The target was the lysozyme inhibitor LprI-like N-terminal domain-containing protein from Xanthomonas.

Target sequence: MLRPSYDTCISAAAGVTPTMQDCIDTEYEYQDGRLNTVYKALMAKLGDAEKNALREQQRKWISDRDEQCFYDPDSGQAGRVDAAECRLDMTAKRADELEAR

Starting binder sequence: MDKEEFEKLEKAFAFHIKFTMSQPGSSPEEKKFAEKILKRLEKLKKSGISYKEKLFLLKLLIRIFQSFMNPDKIHSDFSFLQ

Predicted complex (target, then binder):
Amino acid sequence: MLRPSYDTCISAAAGVTPTMQDCIDTEYEYQDGRLNTVYKALMAKLGDAEKNALREQQRKWISDRDEQCFYDPDSGQAGRVDAAECRLDMTAKRADELEAR
Amino acid sequence: MDKEEFEKLEKAFAFHIKFTMSQPGSSPEEKKFAEKILKRLEKLKKSGISYKEKLFLLKLLIRIFQSFMNPDKIHSDFSFLQ
Repeated sequence: MLRPSYDTCISAAAGVTPTMQDCIDTEYEYQDGRLNTVYKALMAKLGDAEKNALREQQRKWISDRDEQCFYDPDSGQAGRVDAAECRLDMTAKRADELEAR
Repeated sequence: MDKEEFEKLEKAFAFHIKFTMSQPGSSPEEKKFAEKILKRLEKLKKSGISYKEKLFLLKLLIRIFQSFMNPDKIHSDFSFLQ
């Protein structure tokens, strides 16, 4: 789940792209840290075969996020925001999925 | 400042990717991902965006690469230099 402070930040940005980018980057750092924490906690309670399966699932997920949320640096500032939102949303969802396991 | 930082980090990262691709222990999946990231790095290097933006995206690429290669470890932007 994205934090309520993210929603407040986006609302206050009022459609101003650089300000929206700052909101997204801040929430991404939180959600990326959260994903790492829940992944590590899950790994610690798994047996070796399950650890290997989760690791391969995570590699696939990283590759899928990279493909789905690709930002062409020549696509302009709007494309950068769209890609950052994509990465944020996928990262928060993955943290939720792993936390539920 | 940003240009010099970008060029130094880009050279180190490009070398690291190429080194990874050359290792006999690297899996086909690791080599394929490394090739993709190297292509993205070349596109970033040639792009017309500011060096501040280039540096931000370079650090993101580094994090993506490190996370893929070793998902079990927490990575910094510069962990491959250690």

All structures were computed, and every effect on binding was inferred from those models rather than measured.

The first step substituted K to E at position 43, E to Q at position 53 and F to W at position 68, which weakened the predicted interaction relative to the starting binder. W68 added hydrogen bonds to target R59 and S63, but E43 lost the lysine's salt bridge to target D72 and its packing against P73. Reversing a charge near that aspartate may have outweighed the gains.

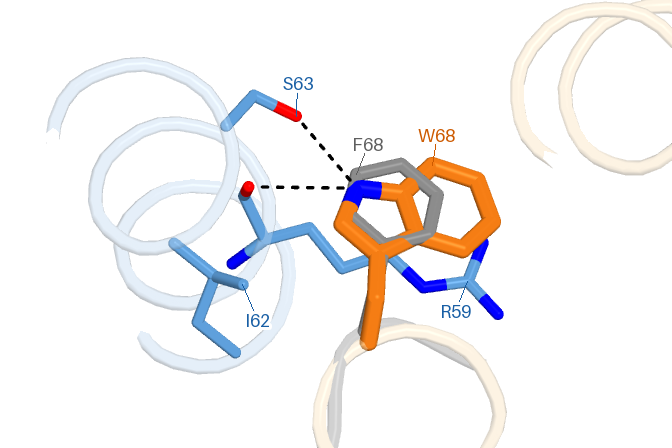
F to W at position 68 beside target R59, I62 and S63, with the old side chain gray, the new one orange and target residues blue. Each close-up shows one of several predicted models, with close polar atoms joined by dashes; a bond that most other predictions lack is treated as absent in the text.

Incorporating R to M at position 40, E to D at position 53 and P to V at position 71 was predicted to reduce affinity sharply, and no reliable complex emerged. In the binder's second helix, R40 had paired with target D66 and E67, which methionine cannot do. The loop residue P71 had nestled against target Y39, R55, Q58 and R59. Either loss could have mattered.

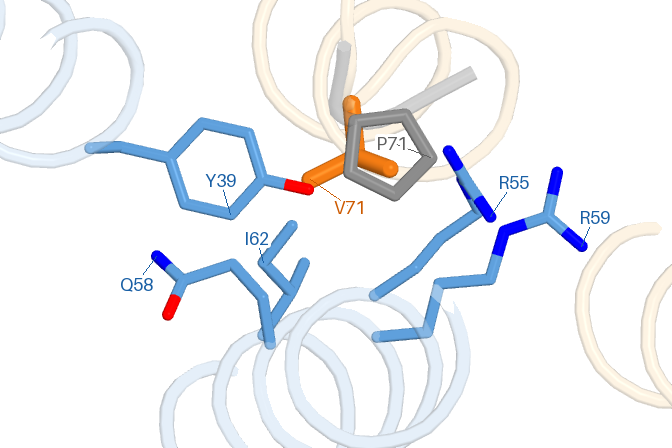
P to V at position 71, with target Y39, R55, Q58 and R59.

When E to Y at position 30, L to F at position 44 and I to Q at position 74 were applied, modelled binding went down. F44 settled against target P73 and Q74 made a backbone hydrogen bond to target N36. However, Y30 gave up the salt bridge to target R59 and found no lasting partner, plausibly the greater cost.

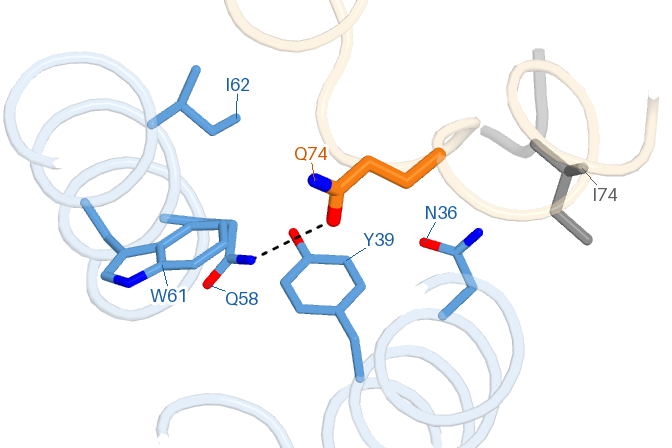
I to Q at position 74, near target N36 and Y39.

The computed verdict on K to H at position 36 with P to E at position 71 was greatly reduced binding. H36 managed only a hydrogen bond to target D66, where lysine had formed salt bridges with D66 and E67. E71 lost the proline's packing, and the neighbouring binder D72 let go of target Y39, suggesting that the loop had been unseated.

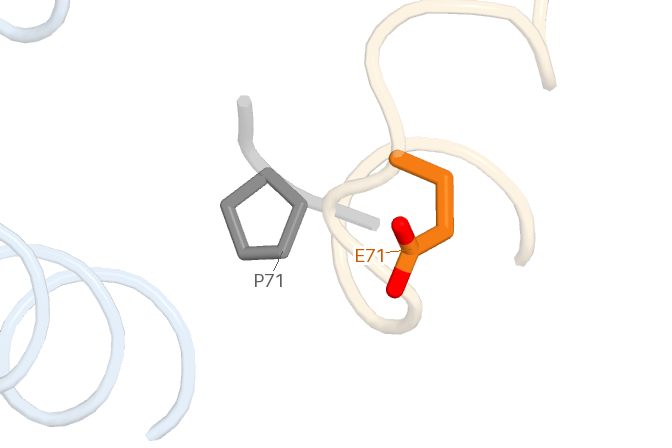
P to E at position 71, with the old binder overlaid on the new pose and no target residue near enough to draw.

Carrying only L to Q at position 60, the binder was predicted to bind better, and it became the current lead. In the third helix, leucine had simply rested against target R87. Glutamine kept that packing and added a hydrogen bond, probably because its amide suits the arginine's polar tip. The gain came even though binder F56 lost contact with target D25.

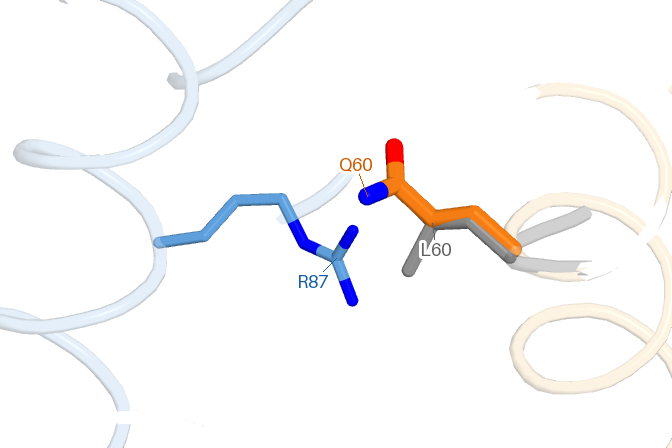
L to Q at position 60, beside target R87.

Relative to the current lead, S to F at position 47 made the predicted interaction far weaker. Both side chains lay against target P73, so the contacts did not explain the drop. The binder's loop may have been unable to accommodate a bulky ring.

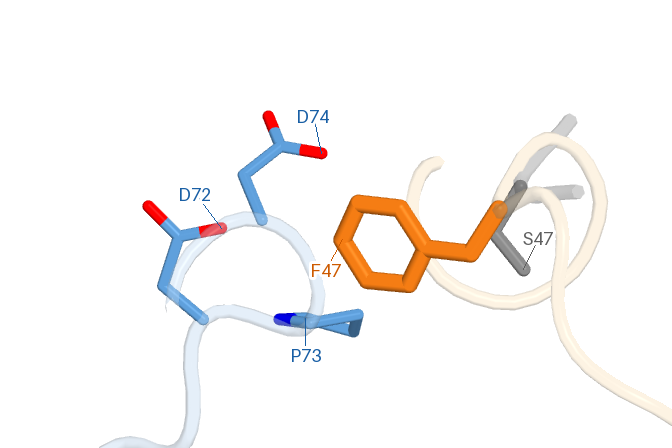
S to F at position 47, near target D72, P73 and D74.

Introducing F to L at position 33, R to Y at position 63 and P to G at position 71 cut expected affinity severely, leaving no trustworthy pose. This step removed an aromatic ring from against target S63, the charge that paired with target E29 and D32, and the proline's packing surface. Glycine may also have loosened the loop, though blame could not be apportioned.

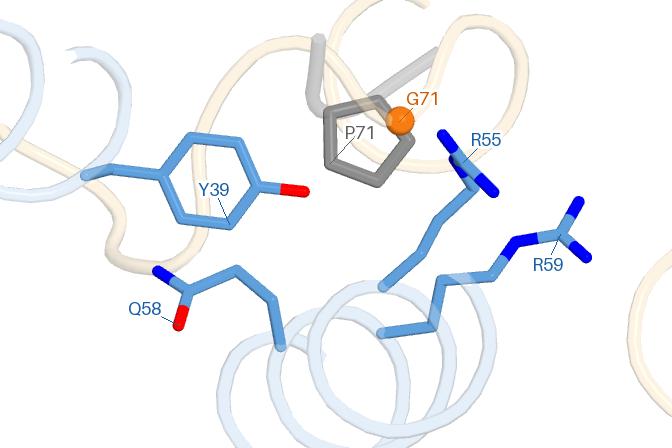
P to G at position 71, overlaid on the earlier pose with target Y39, R55, Q58 and R59.

With K to L at position 43 applied, predicted binding stayed about flat, and the substitution was not kept. Leucine traded the salt bridge to target D72 for packing against target F70. Meanwhile, binder L44 met target P73 and binder G48 made a backbone hydrogen bond to target D74, which apparently evened the exchange.

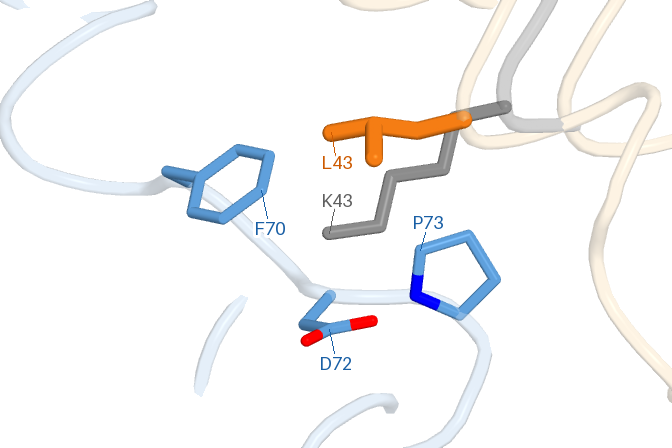
K to L at position 43, with target F70, D72 and P73.

For I to V at position 37, R to I at position 40 and F to Q at position 56, the modelled verdict was much poorer binding, without a dependable complex. Binder I37 had only grazed target D66, while F56 had leaned on target R80. The likeliest loss was R40, whose bonds to target D66 and E67 isoleucine could not reproduce.

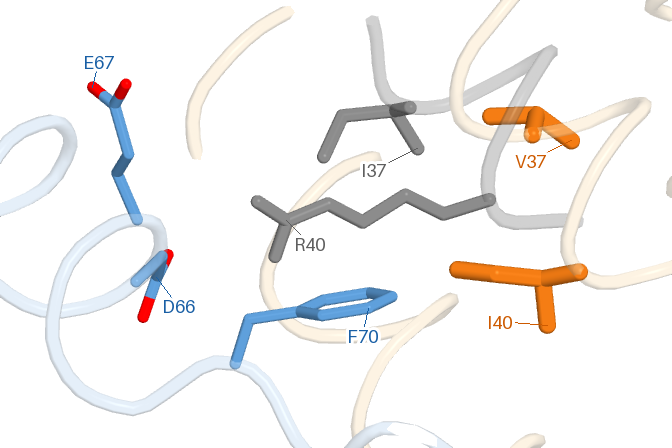
R to I at position 40 and I to V at position 37, facing target D66, E67 and F70.

Bearing K to H at position 36, Q to N at position 60 and R to N at position 63, the binder was expected to bind far worse than the current lead. H36 again offered just a hydrogen bond to target D66. The shorter N60 scarcely reached target R87, and N63 lost the salt bridges to target E29 and D32. Both reach and positive charge seemed to have suffered.

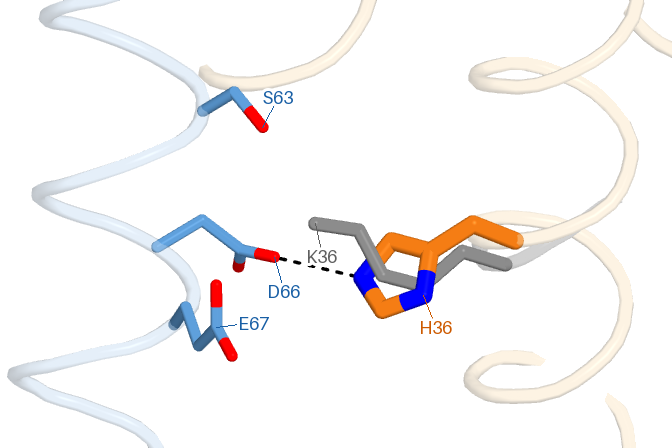
K to H at position 36, with target S63, D66 and E67.

Against the current lead, R to N at position 40 with E to Q at position 53 greatly weakened the computed interaction, and the binder's placement became uncertain. Both substitutions neutralized a salt-bridging residue: R40 had engaged target D66 and E67, and E53 had by then paired with target R80. Asparagine also offered little surface to replace arginine's packing on target F70.

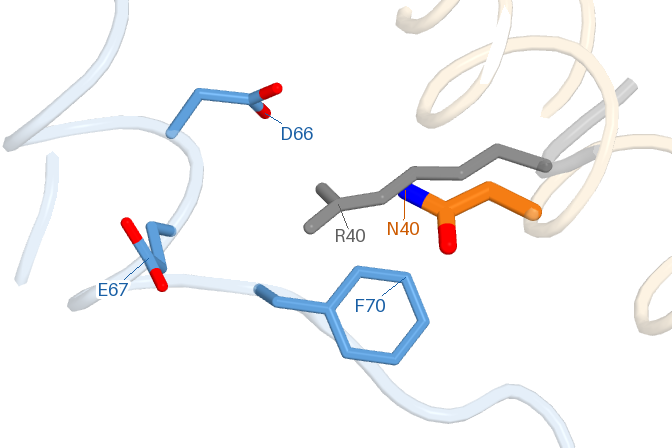
R to N at position 40, facing target D66, E67 and F70.

Incorporating K to R at position 36, R to H at position 40 and E to D at position 53 boosted predicted affinity, and all three were carried forward. R36 kept a salt bridge to target D66 and added hydrogen bonds to the side chain and backbone of target S63. H40 hydrogen-bonded to target D66 and packed against F70, while D53 preserved the pairing with target R80.

No substitution could be credited alone, but a full positive charge at position 40 proved unnecessary in this combination, as did the salt bridges to target E67.

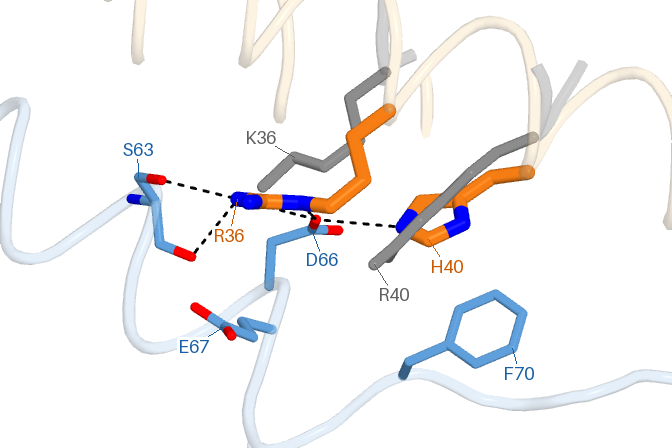
K to R at position 36 and R to H at position 40, with target S63, D66, E67 and F70.

Once R to V at position 36, D to W at position 53 and L to F at position 57 were applied, modelled binding fell steeply and no credible pose remained. Valine could not supply arginine's bonds to target S63 and D66, nor tryptophan the salt bridge to target R80. F57 added bulk where leucine had met target Y71, but its effect could not be separated.

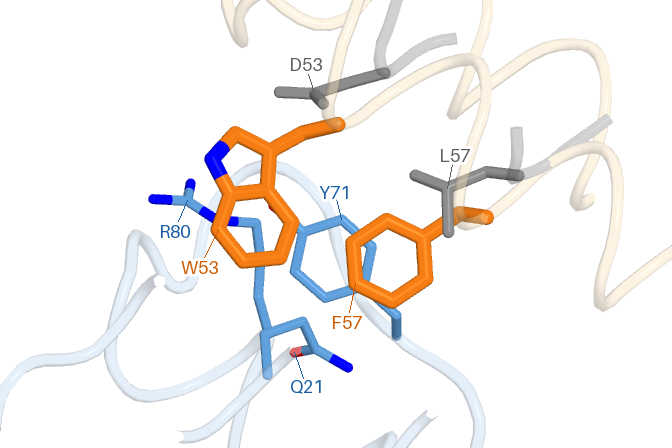
D to W at position 53 and L to F at position 57, near target Q21, Y71 and R80.

The predicted verdict on R to Q at position 36, I to L at position 37 and I to V at position 49 was reduced binding. Q36 still hydrogen-bonded to target D66 and the backbone of S63, but formed no salt bridge, and binder R63 lost its own with target E29. L37 and V49 made much the same contacts as before, so weaker charge pairing was the likelier cause.

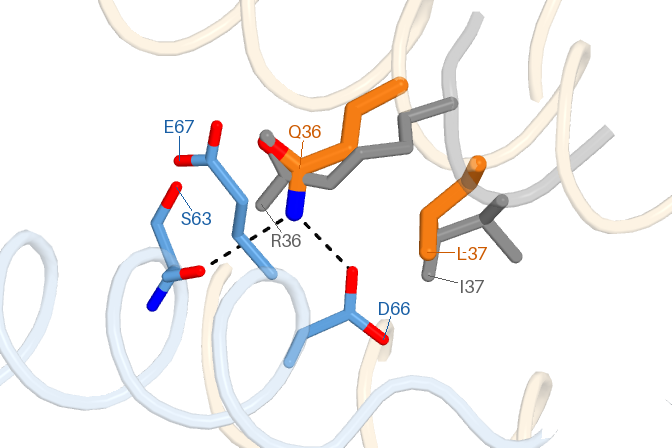
R to Q at position 36 and I to L at position 37, with target S63, D66 and E67.

Carrying K to L at position 43, now on the newer background, the binder was predicted to bind like the current lead, and lysine stayed. Leucine retained the packing against target F70 and lost the salt bridge to target D72, while binder G48 again bonded to target D74. That salt bridge therefore looked replaceable.

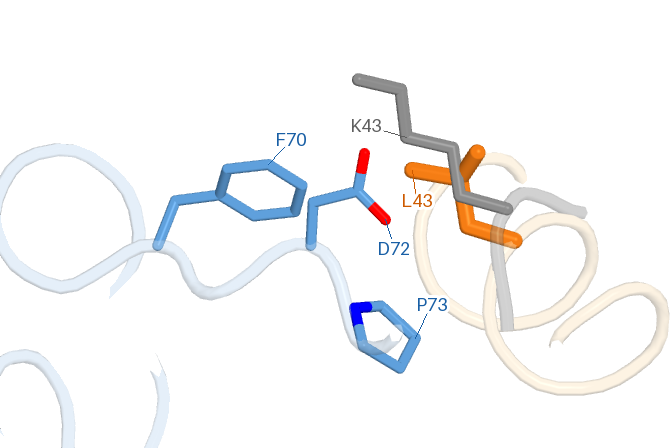
K to L at position 43, beside target F70, D72 and P73.

Relative to the current lead, L to F at position 44, G to H at position 48 and P to D at position 71 made the modelled interaction much weaker. F44 gained packing against target F70 and P73, but neither H48 nor D71 held a stable contact. Binder D72 also lost its hold on target Y39 and R55, suggesting once more that proline had positioned this loop.

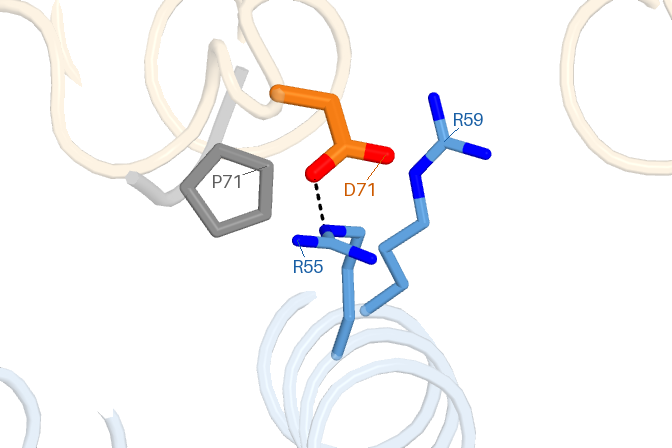
P to D at position 71, with the old binder overlaid on the new pose near target R55 and R59.

Introducing F to Y at position 33 and D to Q at position 72 was expected to lower affinity drastically, and gave no convincing complex. Binder D72 had hydrogen-bonded to target Y39 and formed a salt bridge with R55, which neutral glutamine could not retain. The added hydroxyl of Y33 might also have crowded target S63 and D66.

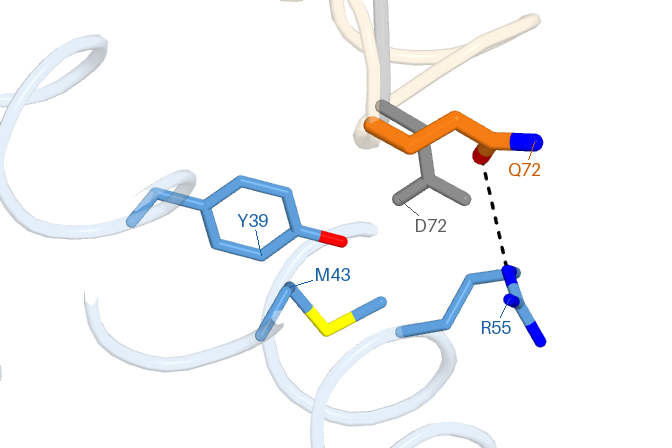
D to Q at position 72, with target Y39, M43 and R55.

When I to T at position 64 and F to Y at position 68 were applied, predicted binding went up, and this pair joined the current lead. The contacts offered little explanation. Y68 kept the backbone hydrogen bond to target R59 and the packing against R59, I62 and S63, while T64 remained marginal, although binder Q60 regained packing against target R87. Slightly more polar side chains may have suited this charged surface.

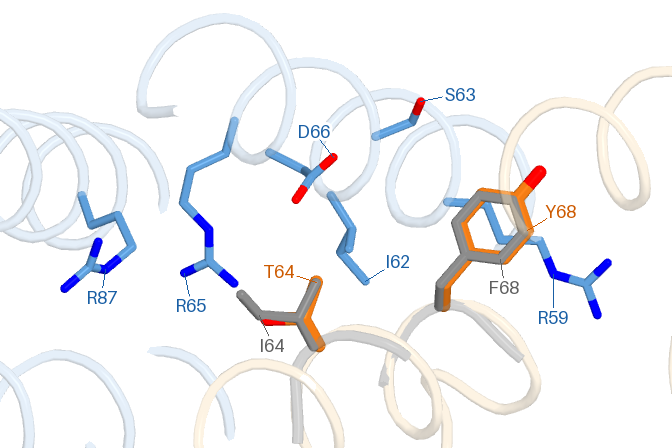
F to Y at position 68 and I to T at position 64, near target R59, I62, S63 and D66.

The computed verdict on F to Y at position 56, L to Y at position 57 and M to D at position 69 was essentially unchanged binding, so none was adopted. Y56 added a hydrogen bond to target D25, Y57 rested against target Y71 as leucine had, and position 69 stayed at the fringe of target R59. The extra bond may merely have replaced bonds to water.

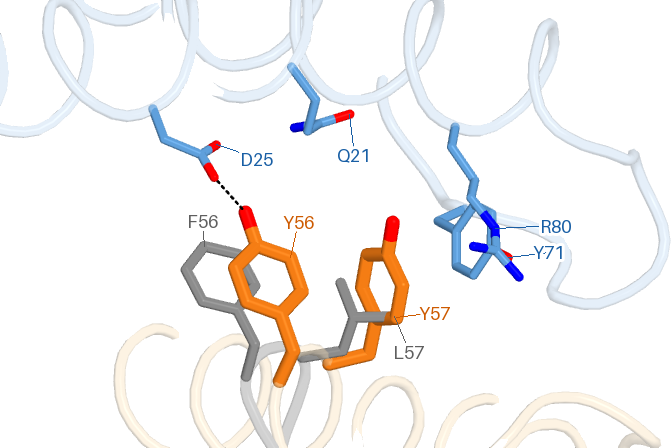
F to Y at position 56 and L to Y at position 57, with target Q21, D25, Y71 and R80.

The best design thus carried R36, H40, D53, Q60, T64 and Y68. It had a confidently modelled interface and was predicted to bind far better than the starting binder.

Final sequence: MDKEEFEKLEKAFAFHIKFTMSQPGSSPEEKKFAERILKHLEKLKKSGISYKDKLFLLKQLIRTFQSYMNPDKIHSDFSFLQ

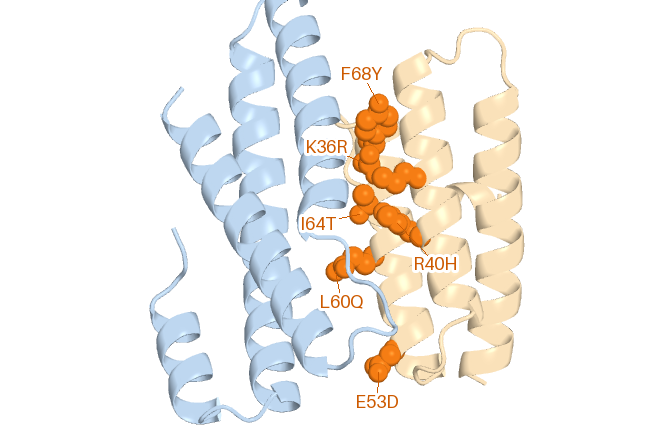
The whole final complex, with the target pale blue, the binder pale orange and side chains that differ from the start as orange spheres.

Overall, the predictions favored a binder that matched this target's charges, although most positions were changed only in combination. On the second helix, they favored an acid at 30 for target R59, phenylalanine at 33, arginine at 36 for target S63 and D66, and a residue such as histidine at 40 that could both bond to target D66 and pack against F70. On the third, they favored an acid at 53 for target R80, glutamine at 60 for target R87, arginine at 63 for target E29, and tyrosine at 68 against target R59 and I62, paired with threonine at 64. Beyond it, the binder's P71 and D72 appeared to anchor the loop at target Y39 and R55.

Leucine at 43 and tyrosines at 56 and 57 seemed tolerated, with no predicted gain. The models argued against a bulky ring at 47, aliphatic replacements at 36 or 40, neutralizing the binder's residues 53, 63 or 72, and replacing its P71, since every variant that did so fared far worse.